User: The target is a pyridoxamine 5'-phosphate oxidase family protein from Eubacteriales: MKEDIIKKAEAIIQQNTVHSGPEGSIPYCVLALMDKNGGPTASTITPSKAQGIQSISFCTGLGSTKAKRVFDCSKASVCFNTGGDYNITLTGWMEVSTAPDIRHEMWYSGMGDHFHGPDDPGYCVLIFHTTGYNLWIDCQEAAGELKVVKANDSAAQTG
The starting design is a 70-residue minibinder: SSPLIQFLAHQLLGVDVNILNEADAQELMDLITEYAQRIYEALQRGDREEAKRLARELDRRDEEIIERAQ

The two are predicted to dock like this:
């Protein structure tokens, strides 16, 4: 059933975040962003926290290549595919946040080697908002849309 | 440093400083730190167009350092 597959995806995503995953490992997923010429790029990134399949937050620097790409084009996709017979593709959009409460919540140990704490002005959170999903887990597929967070409504998300 | 620490640095900083000599790597990191501060200040005042402009300018200046070093 579609809802059961979504719940499996949520569990896999949670296991692959710093705050909810196994201690002692650095989880990662693949993040796809558009470069300044409209070309697709794909690279690894460490998820900090996720809310179901609805949103995923990543910690990075404001001067990073990923932050620069998000400033230029908010379209994004996230893929989880680690060591198993599943594929989780989420499509949507991303925003850059410097809000203090968000930066404190998403902060994790080990970041202190590169930033002076969650109030460091060089530190930001990239927040991915899912609008569509395509899940393949346990040889079952579920696909659909999440209509709550469309790009045209993103102005309320930046406040 | 350990491979784990190097992986985190790459994920958090988003630049590959390992292909540069020490002076060029320091110049690049100083530039990123300056622009990150300016981008942060622009976002704090709600000036998202200035943040975008600064990010594009940083990208151009990063490329100049990388090209010169090669």
């Amino acid at each position: 059933m579609k809802e059961d597959i979504i719940k499996k995806a949520e569990a896999i995503i949670q296991q692959n975040t710093v705050h909810s995953g196994p201690e002692g490992s650095i989880p990662y997923c693949v993040l796809a962003l558009m470069d300044k010429n409209g070309g697709p790029t794909a690279s690894t990134i460490t998820p900090s926290k996720a809310q179901g399949i609805q949103s995923i937050s990543f910690c990075t620097g404001l001067g990073s290549t990923k932050a620069k790409r998000v400033f230029d084009c908010s379209k994004a996709s996230v893929c989880f595919n680690t060591g198993g017979d599943y594929n989780i593709t989420l499509t949507g959009w991303m925003e850059v946040s410097t809000a203090p409460d968000i930066r404190h919540e998403m902060w994790y140990s080990g970041m202190g080697d590169h930033f002076h704490g969650p109030d460091d002005p060089g530190y930001c959170v990239l927040i991915f908002h899912t609008t569509g999903y395509n899940l393949w887990i346990d040889c079952q597929e579920a696909a659909g849309e999440l209509k709550v967070v469309k790009a045209n409504d993103s102005a309320a998300q930046t406040g | 440093s350990s491979p784990l620490i190097q992986f985190l640095a790459h994920q958090l900083l988003g630049v590959d400083v390992n292909i540069l000599n020490e002076a060029d790597a320091q110049e690049l990191m100083d530039l990123i730190t300056e622009y990150a501060q300016r981008i942060y200040e622009a976002l704090q005042r709600g000036d998202r167009e200035e943040a975008k402009r600064l990010a594009r300018e940083l990208d151009r200046r990063d490329e100049e350092i990388i090209e010169r070093a090669q």
How does it sit?

Model: All structures and binding effects here come from computation, not measurement. The binder's first helix and following loop lie against target Ile26, Thr44 and His114. Its second helix covers target Leu62, Thr98 and Pro121, and its third runs along target Lys68, Phe71 and Asp72. This design is our initial reference, the best so far.

User: What does L8V/L12A/A55K do?

Model: Binder Leu8 rests on target Ile26, Leu12 on Cys59, Met111, His114 and Phe115, and Ala55 on Lys68 and Phe71. The calculation strongly disfavors the mutant and finds no reliable pose. Trimming the leucines may cost hydrophobic contact, and the new lysine may repel target Lys68, but the effects cannot be separated.

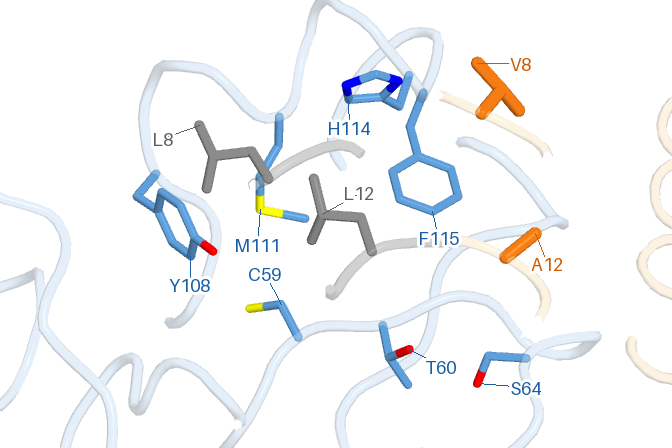
L12A and L8V overlaid on the starting pose near target Met111, His114 and Phe115, with old side chains gray, new ones orange and target residues blue. Each close-up shows one of several predicted models, with close polar atoms joined by dashes; the text goes by what most predictions agree on, which may be fewer bonds.

User: And Y40V/A55W?

Model: Alongside Ala55, this changes binder Tyr40, which lies against target Leu62, Thr98 and Pro121 and hydrogen-bonds to Arg103. It is heavily disfavored, with no dependable placement. Valine cannot make that bond, and tryptophan may be too bulky for alanine's space.

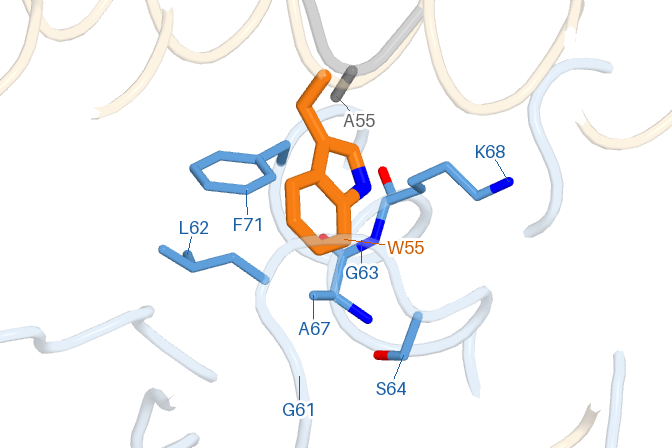
A55W overlaid on the starting pose near target Leu62, Lys68 and Phe71.

User: What about Q37N?

Model: Binder Gln37, in the second helix, leans on target Pro121. The calculation is indifferent to this mutation. The shorter asparagine only grazes the proline, suggesting that the contact matters little.

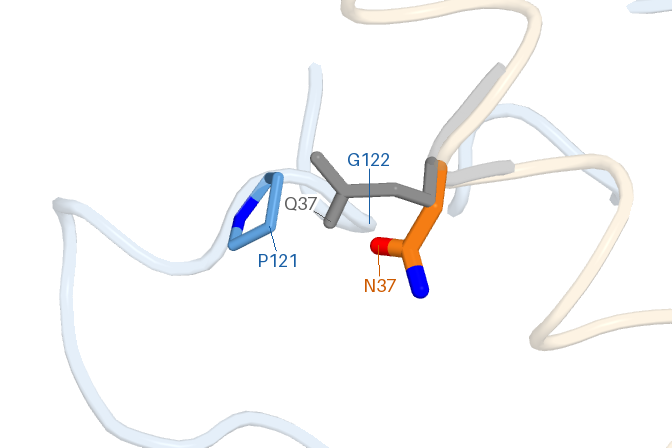
Q37N beside target Pro121 and Gly122.

User: How does Q44N/L58T fare?

Model: Binder Gln44 hydrogen-bonds to target Thr98, while Leu58 sits against Gly63 and Lys68. The pair is strongly disfavored, and its pose is uncertain. Both replacements have less reach and suit helices less well, so either could be responsible.

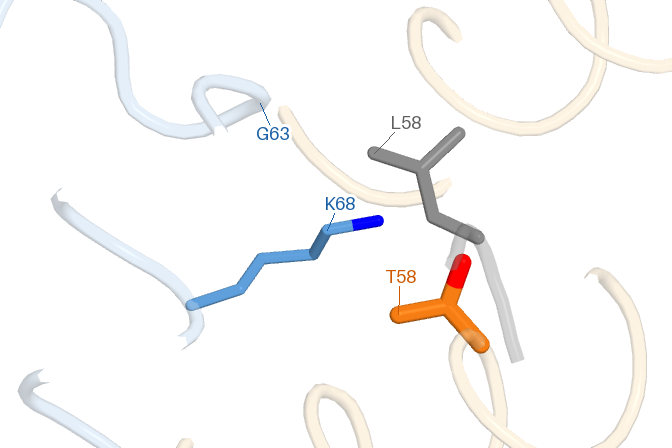
L58T near target Gly63 and Lys68.

User: What happens with L13R/K52R?

Model: Binder Leu13, in the loop, just brushes target Ser64 and His114, and Lys52 lies against Phe71 and Asp72. The calculation strongly favors this mutant, which becomes the reference. Arg13 hydrogen-bonds to target Thr44, despite the like charge of Lys66 nearby, and Arg52 bonds to the backbone of Phe71 and Asp72.

The pose also shifts: binder His10 meets target His114, and Gln11 trades bonds with Thr44 for backbone bonds with Thr65. The gain could come from either arginine or the new seating.

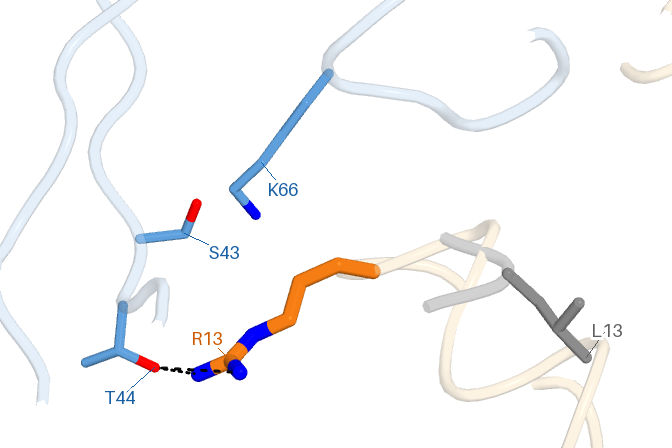
L13R near target Ser43, Thr44 and Lys66, with the old binder overlaid on the new pose.

User: What does I39M do from there?

Model: Binder Ile39, in the second helix, touches target Leu62 and Phe71. The mutation is disfavored. Methionine keeps both contacts, but the binder moves, losing the links from His10 to target His114 and from Gln11 to Thr65. Others form, so the rearrangement is only a possible explanation.

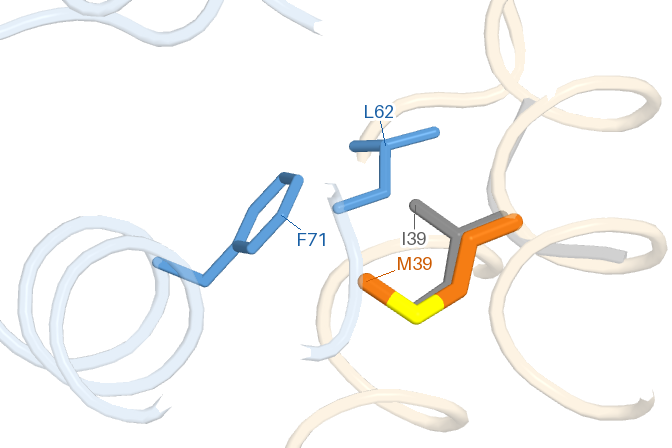
I39M beside target Leu62 and Phe71.

User: And R13E?

Model: This replaces the binder arginine that bonds to target Thr44 and sits near Lys66. It is favored by the calculation and carried forward. Glu13 forms salt bridges with target Lys66 and Arg69 and hydrogen bonds with Ser43 and Thr65. Turning repulsion into attraction at this basic patch probably explains the gain.

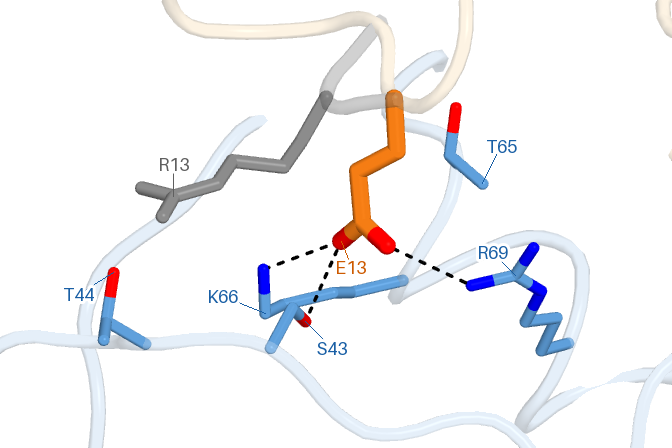
R13E among target Ser43, Thr65, Lys66 and Arg69.

User: How about E13Y/Y40W/R52I?

Model: Binder Glu13 holds those salt bridges, Tyr40 bonds to target Arg103, and Arg52 to the Phe71 backbone. The mutant is sharply disfavored and has no trustworthy pose. Each mutation removes a polar group that had a partner, so the losses may add up.

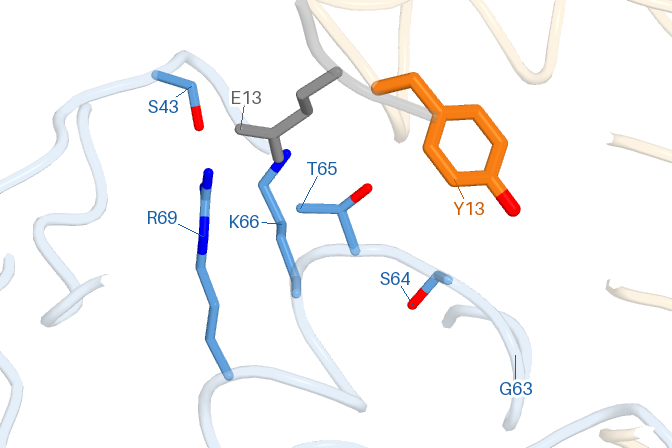
E13Y near target Thr65, Lys66 and Arg69.

User: What of L12T/I39E?

Model: Binder Leu12 now only skims target Gly63, Thr65 and Lys68, while Ile39 still rests on Leu62 and Phe71. The calculation strongly disfavors the pair. Thr12 makes a backbone bond to target Thr65 and Glu39 a salt bridge to Lys68, but the pose shifts and binder Tyr40 loses its bond to Arg103. A charge in this hydrophobic spot may cost more than its bridge returns.

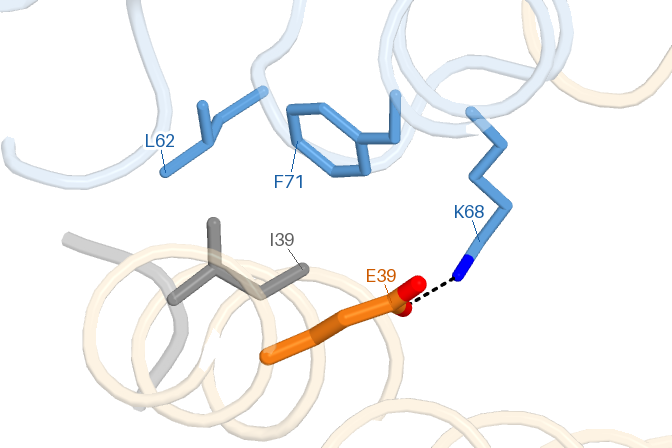
I39E near target Leu62, Lys68 and Phe71.

User: And A36S/I39M/R48Y?

Model: Besides Ile39, this changes binder Ala36, which has only glancing contact around target Leu62 and Gly63, and Arg48, which has no lasting partner. The combination is favored, and all three mutations enter the reference. Ser36 bonds to the backbone of target Gly63, and Met39 touches Leu62. Tyr48 lies against target Phe71 and Val96 and bonds to the Val96 backbone. Since I39M alone is disfavored, the gain plausibly comes from the other mutations or their interplay with it.

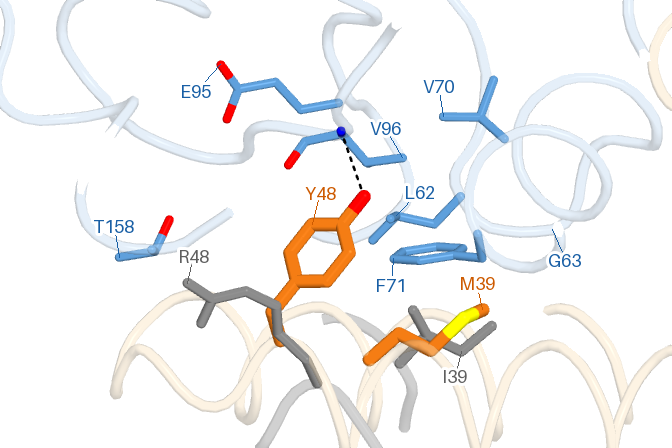
R48Y and I39M near target Leu62, Phe71 and Val96.

User: What does Q44M/A51V/R56I give?

Model: Binder Gln44 hydrogen-bonds to target Thr98, Ala51 sits on Phe71, and Arg56 forms a salt bridge and hydrogen bond with Asp72. This mutant is heavily disfavored. Met44 and Val51 touch the same partners, but the polar links vanish, Ile56 finds no regular contact, and binder Tyr48 leaves target Val96. Hydrophobic contact seems a poor substitute here.

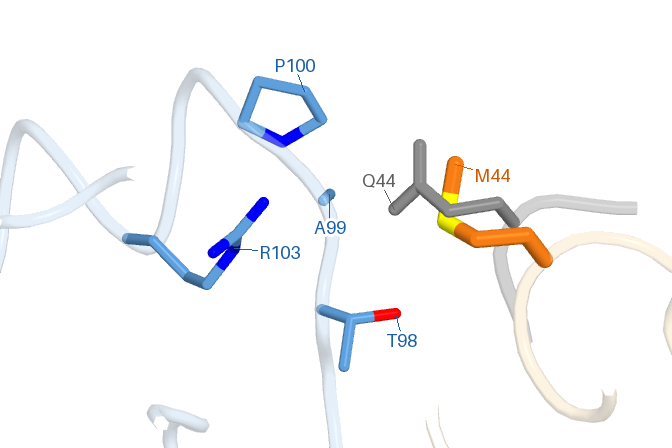
Q44M near target Thr98, Pro100 and Arg103.

User: How does E13K/M39L/R56K compare?

Model: Binder Glu13 pairs with target Lys66 and Arg69, Met39 touches Leu62, and Arg56 holds Asp72. The calculation comes out strongly against it. Leu39 reaches target Leu62 and Phe71, but Lys13 faces the like charge of Lys66, Lys56 hardly reaches Asp72, and Tyr48 again loses Val96. The broken charge pairs are likely contributors.

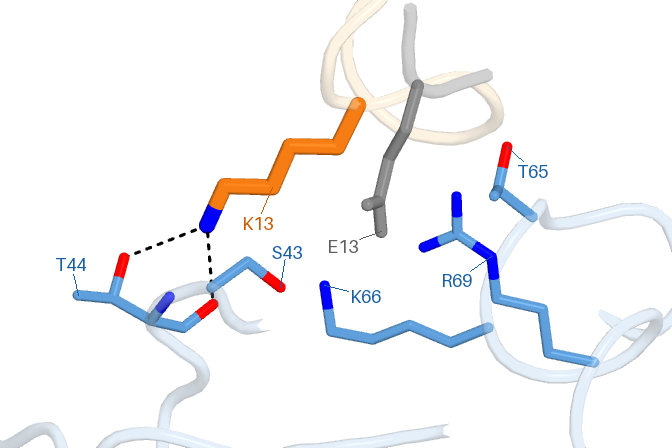
E13K near target Thr65, Lys66 and Arg69.

User: And E63I?

Model: Binder Glu63, in the third helix, forms a salt bridge with target Lys36. The mutation is neither favored nor disfavored. Isoleucine makes little contact with that lysine, so the bridge appears dispensable.

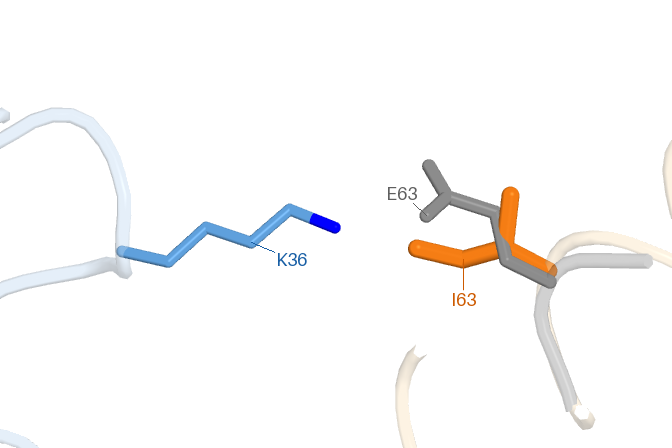
E63I beside target Lys36.

User: What about R56F/D59Y?

Model: Binder Arg56 pairs with target Asp72, and Asp59 with Lys36 and Lys68. The mutant is disfavored. Phe56 scarcely meets Asp72, while Tyr59 lies against target Lys36, Lys68 and Arg69. That packing apparently fails to repay the lost salt bridges.

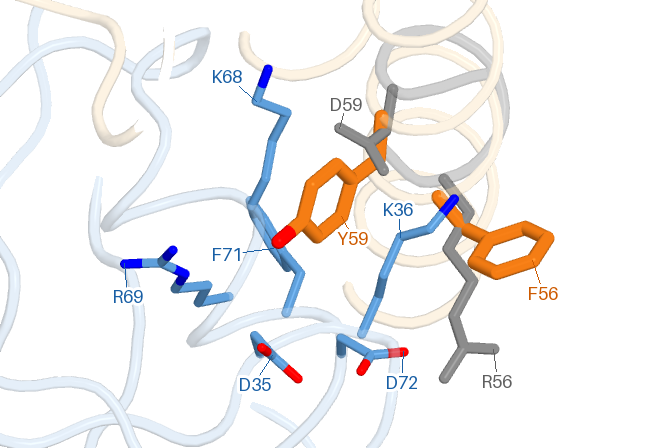
D59Y and R56F near target Lys36, Lys68, Arg69 and Asp72.

User: How does Q11S/E63W do?

Model: Binder Gln11 touches target Ser64 and bonds to the backbone of Gly61 and Thr65, while Glu63 pairs with Lys36. The calculation rates it about level with the reference. Ser11 keeps the backbone-to-backbone bond with target Thr65, which needs no particular side chain, and Trp63 only brushes Lys36. Neither original side chain seems essential.

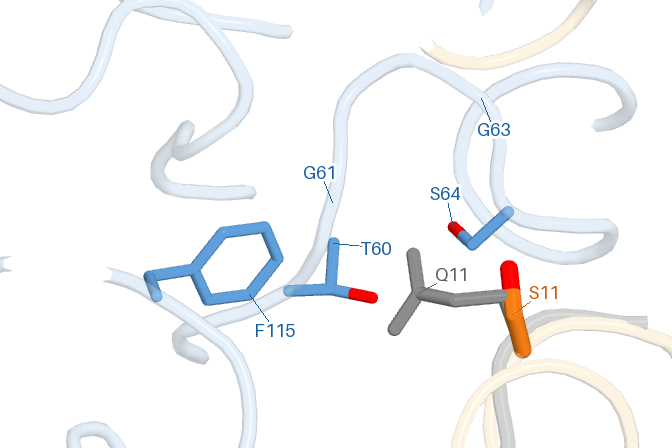
Q11S near target Gly61, Ser64 and Phe115.

User: And H10F/E13P?

Model: Binder His10 rests on target His114, and Glu13 bridges to Lys66 and Arg69. The result is essentially unchanged, so the reference stands. Phe10 covers target His114 and Phe115, while Pro13 gives up the bridges and just grazes Thr65. Added aromatic packing may offset the loss, or avoiding positive charge at binder position 13 may matter more than having an acid.

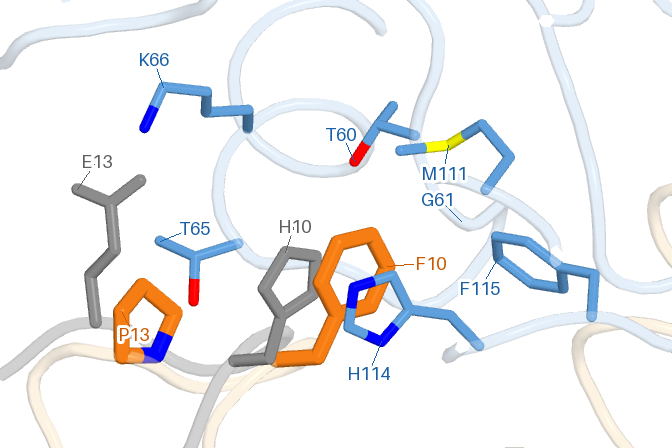
E13P and H10F near target Thr65, Lys66, His114 and Phe115.

User: Which design is best overall?

Model: The one carrying L13E/A36S/I39M/R48Y/K52R, which the calculation strongly favors over the start and places with confidence: SSPLIQFLAHQLEGVDVNILNEADAQELMDLITEYSQRMYEALQRGDYEEARRLARELDRRDEEIIERAQ

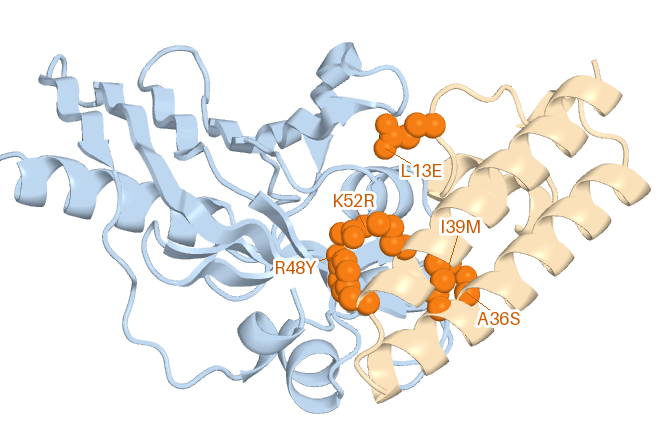
The final complex, with the target pale blue, the binder pale orange and side chains that differ from the start as orange spheres.

User: What does this target want from a binder?

Model: The predictions favor hydrophobic packing around target Leu62 and Phe71, bordered by matched polar groups. In the best design, binder Met39, Leu43, Tyr48 and the small Ala51 and Ala55 cover that patch, while Phe7 and His10 meet target His114. Binder Ser36, Tyr40, Gln44, Tyr48 and Arg52 supply hydrogen bonds to target Gly63, Arg103, Thr98, Val96 and Phe71, respectively.

For charge, they favor glutamate over arginine at binder position 13, facing target Lys66 and Arg69, although proline is tolerated alongside Phe10. They also support keeping binder Arg56 opposite target Asp72, and Asp59 by Lys36 and Lys68. Binder positions 11, 37 and 63 look forgiving.

The changes to avoid, judging mostly from combined mutations, are positive charge at binder position 13, an acid at 39, bulk at 55, shorter side chains at 40, 44 or 58, and trading the polar contacts of 44, 56 and 59 for packing alone.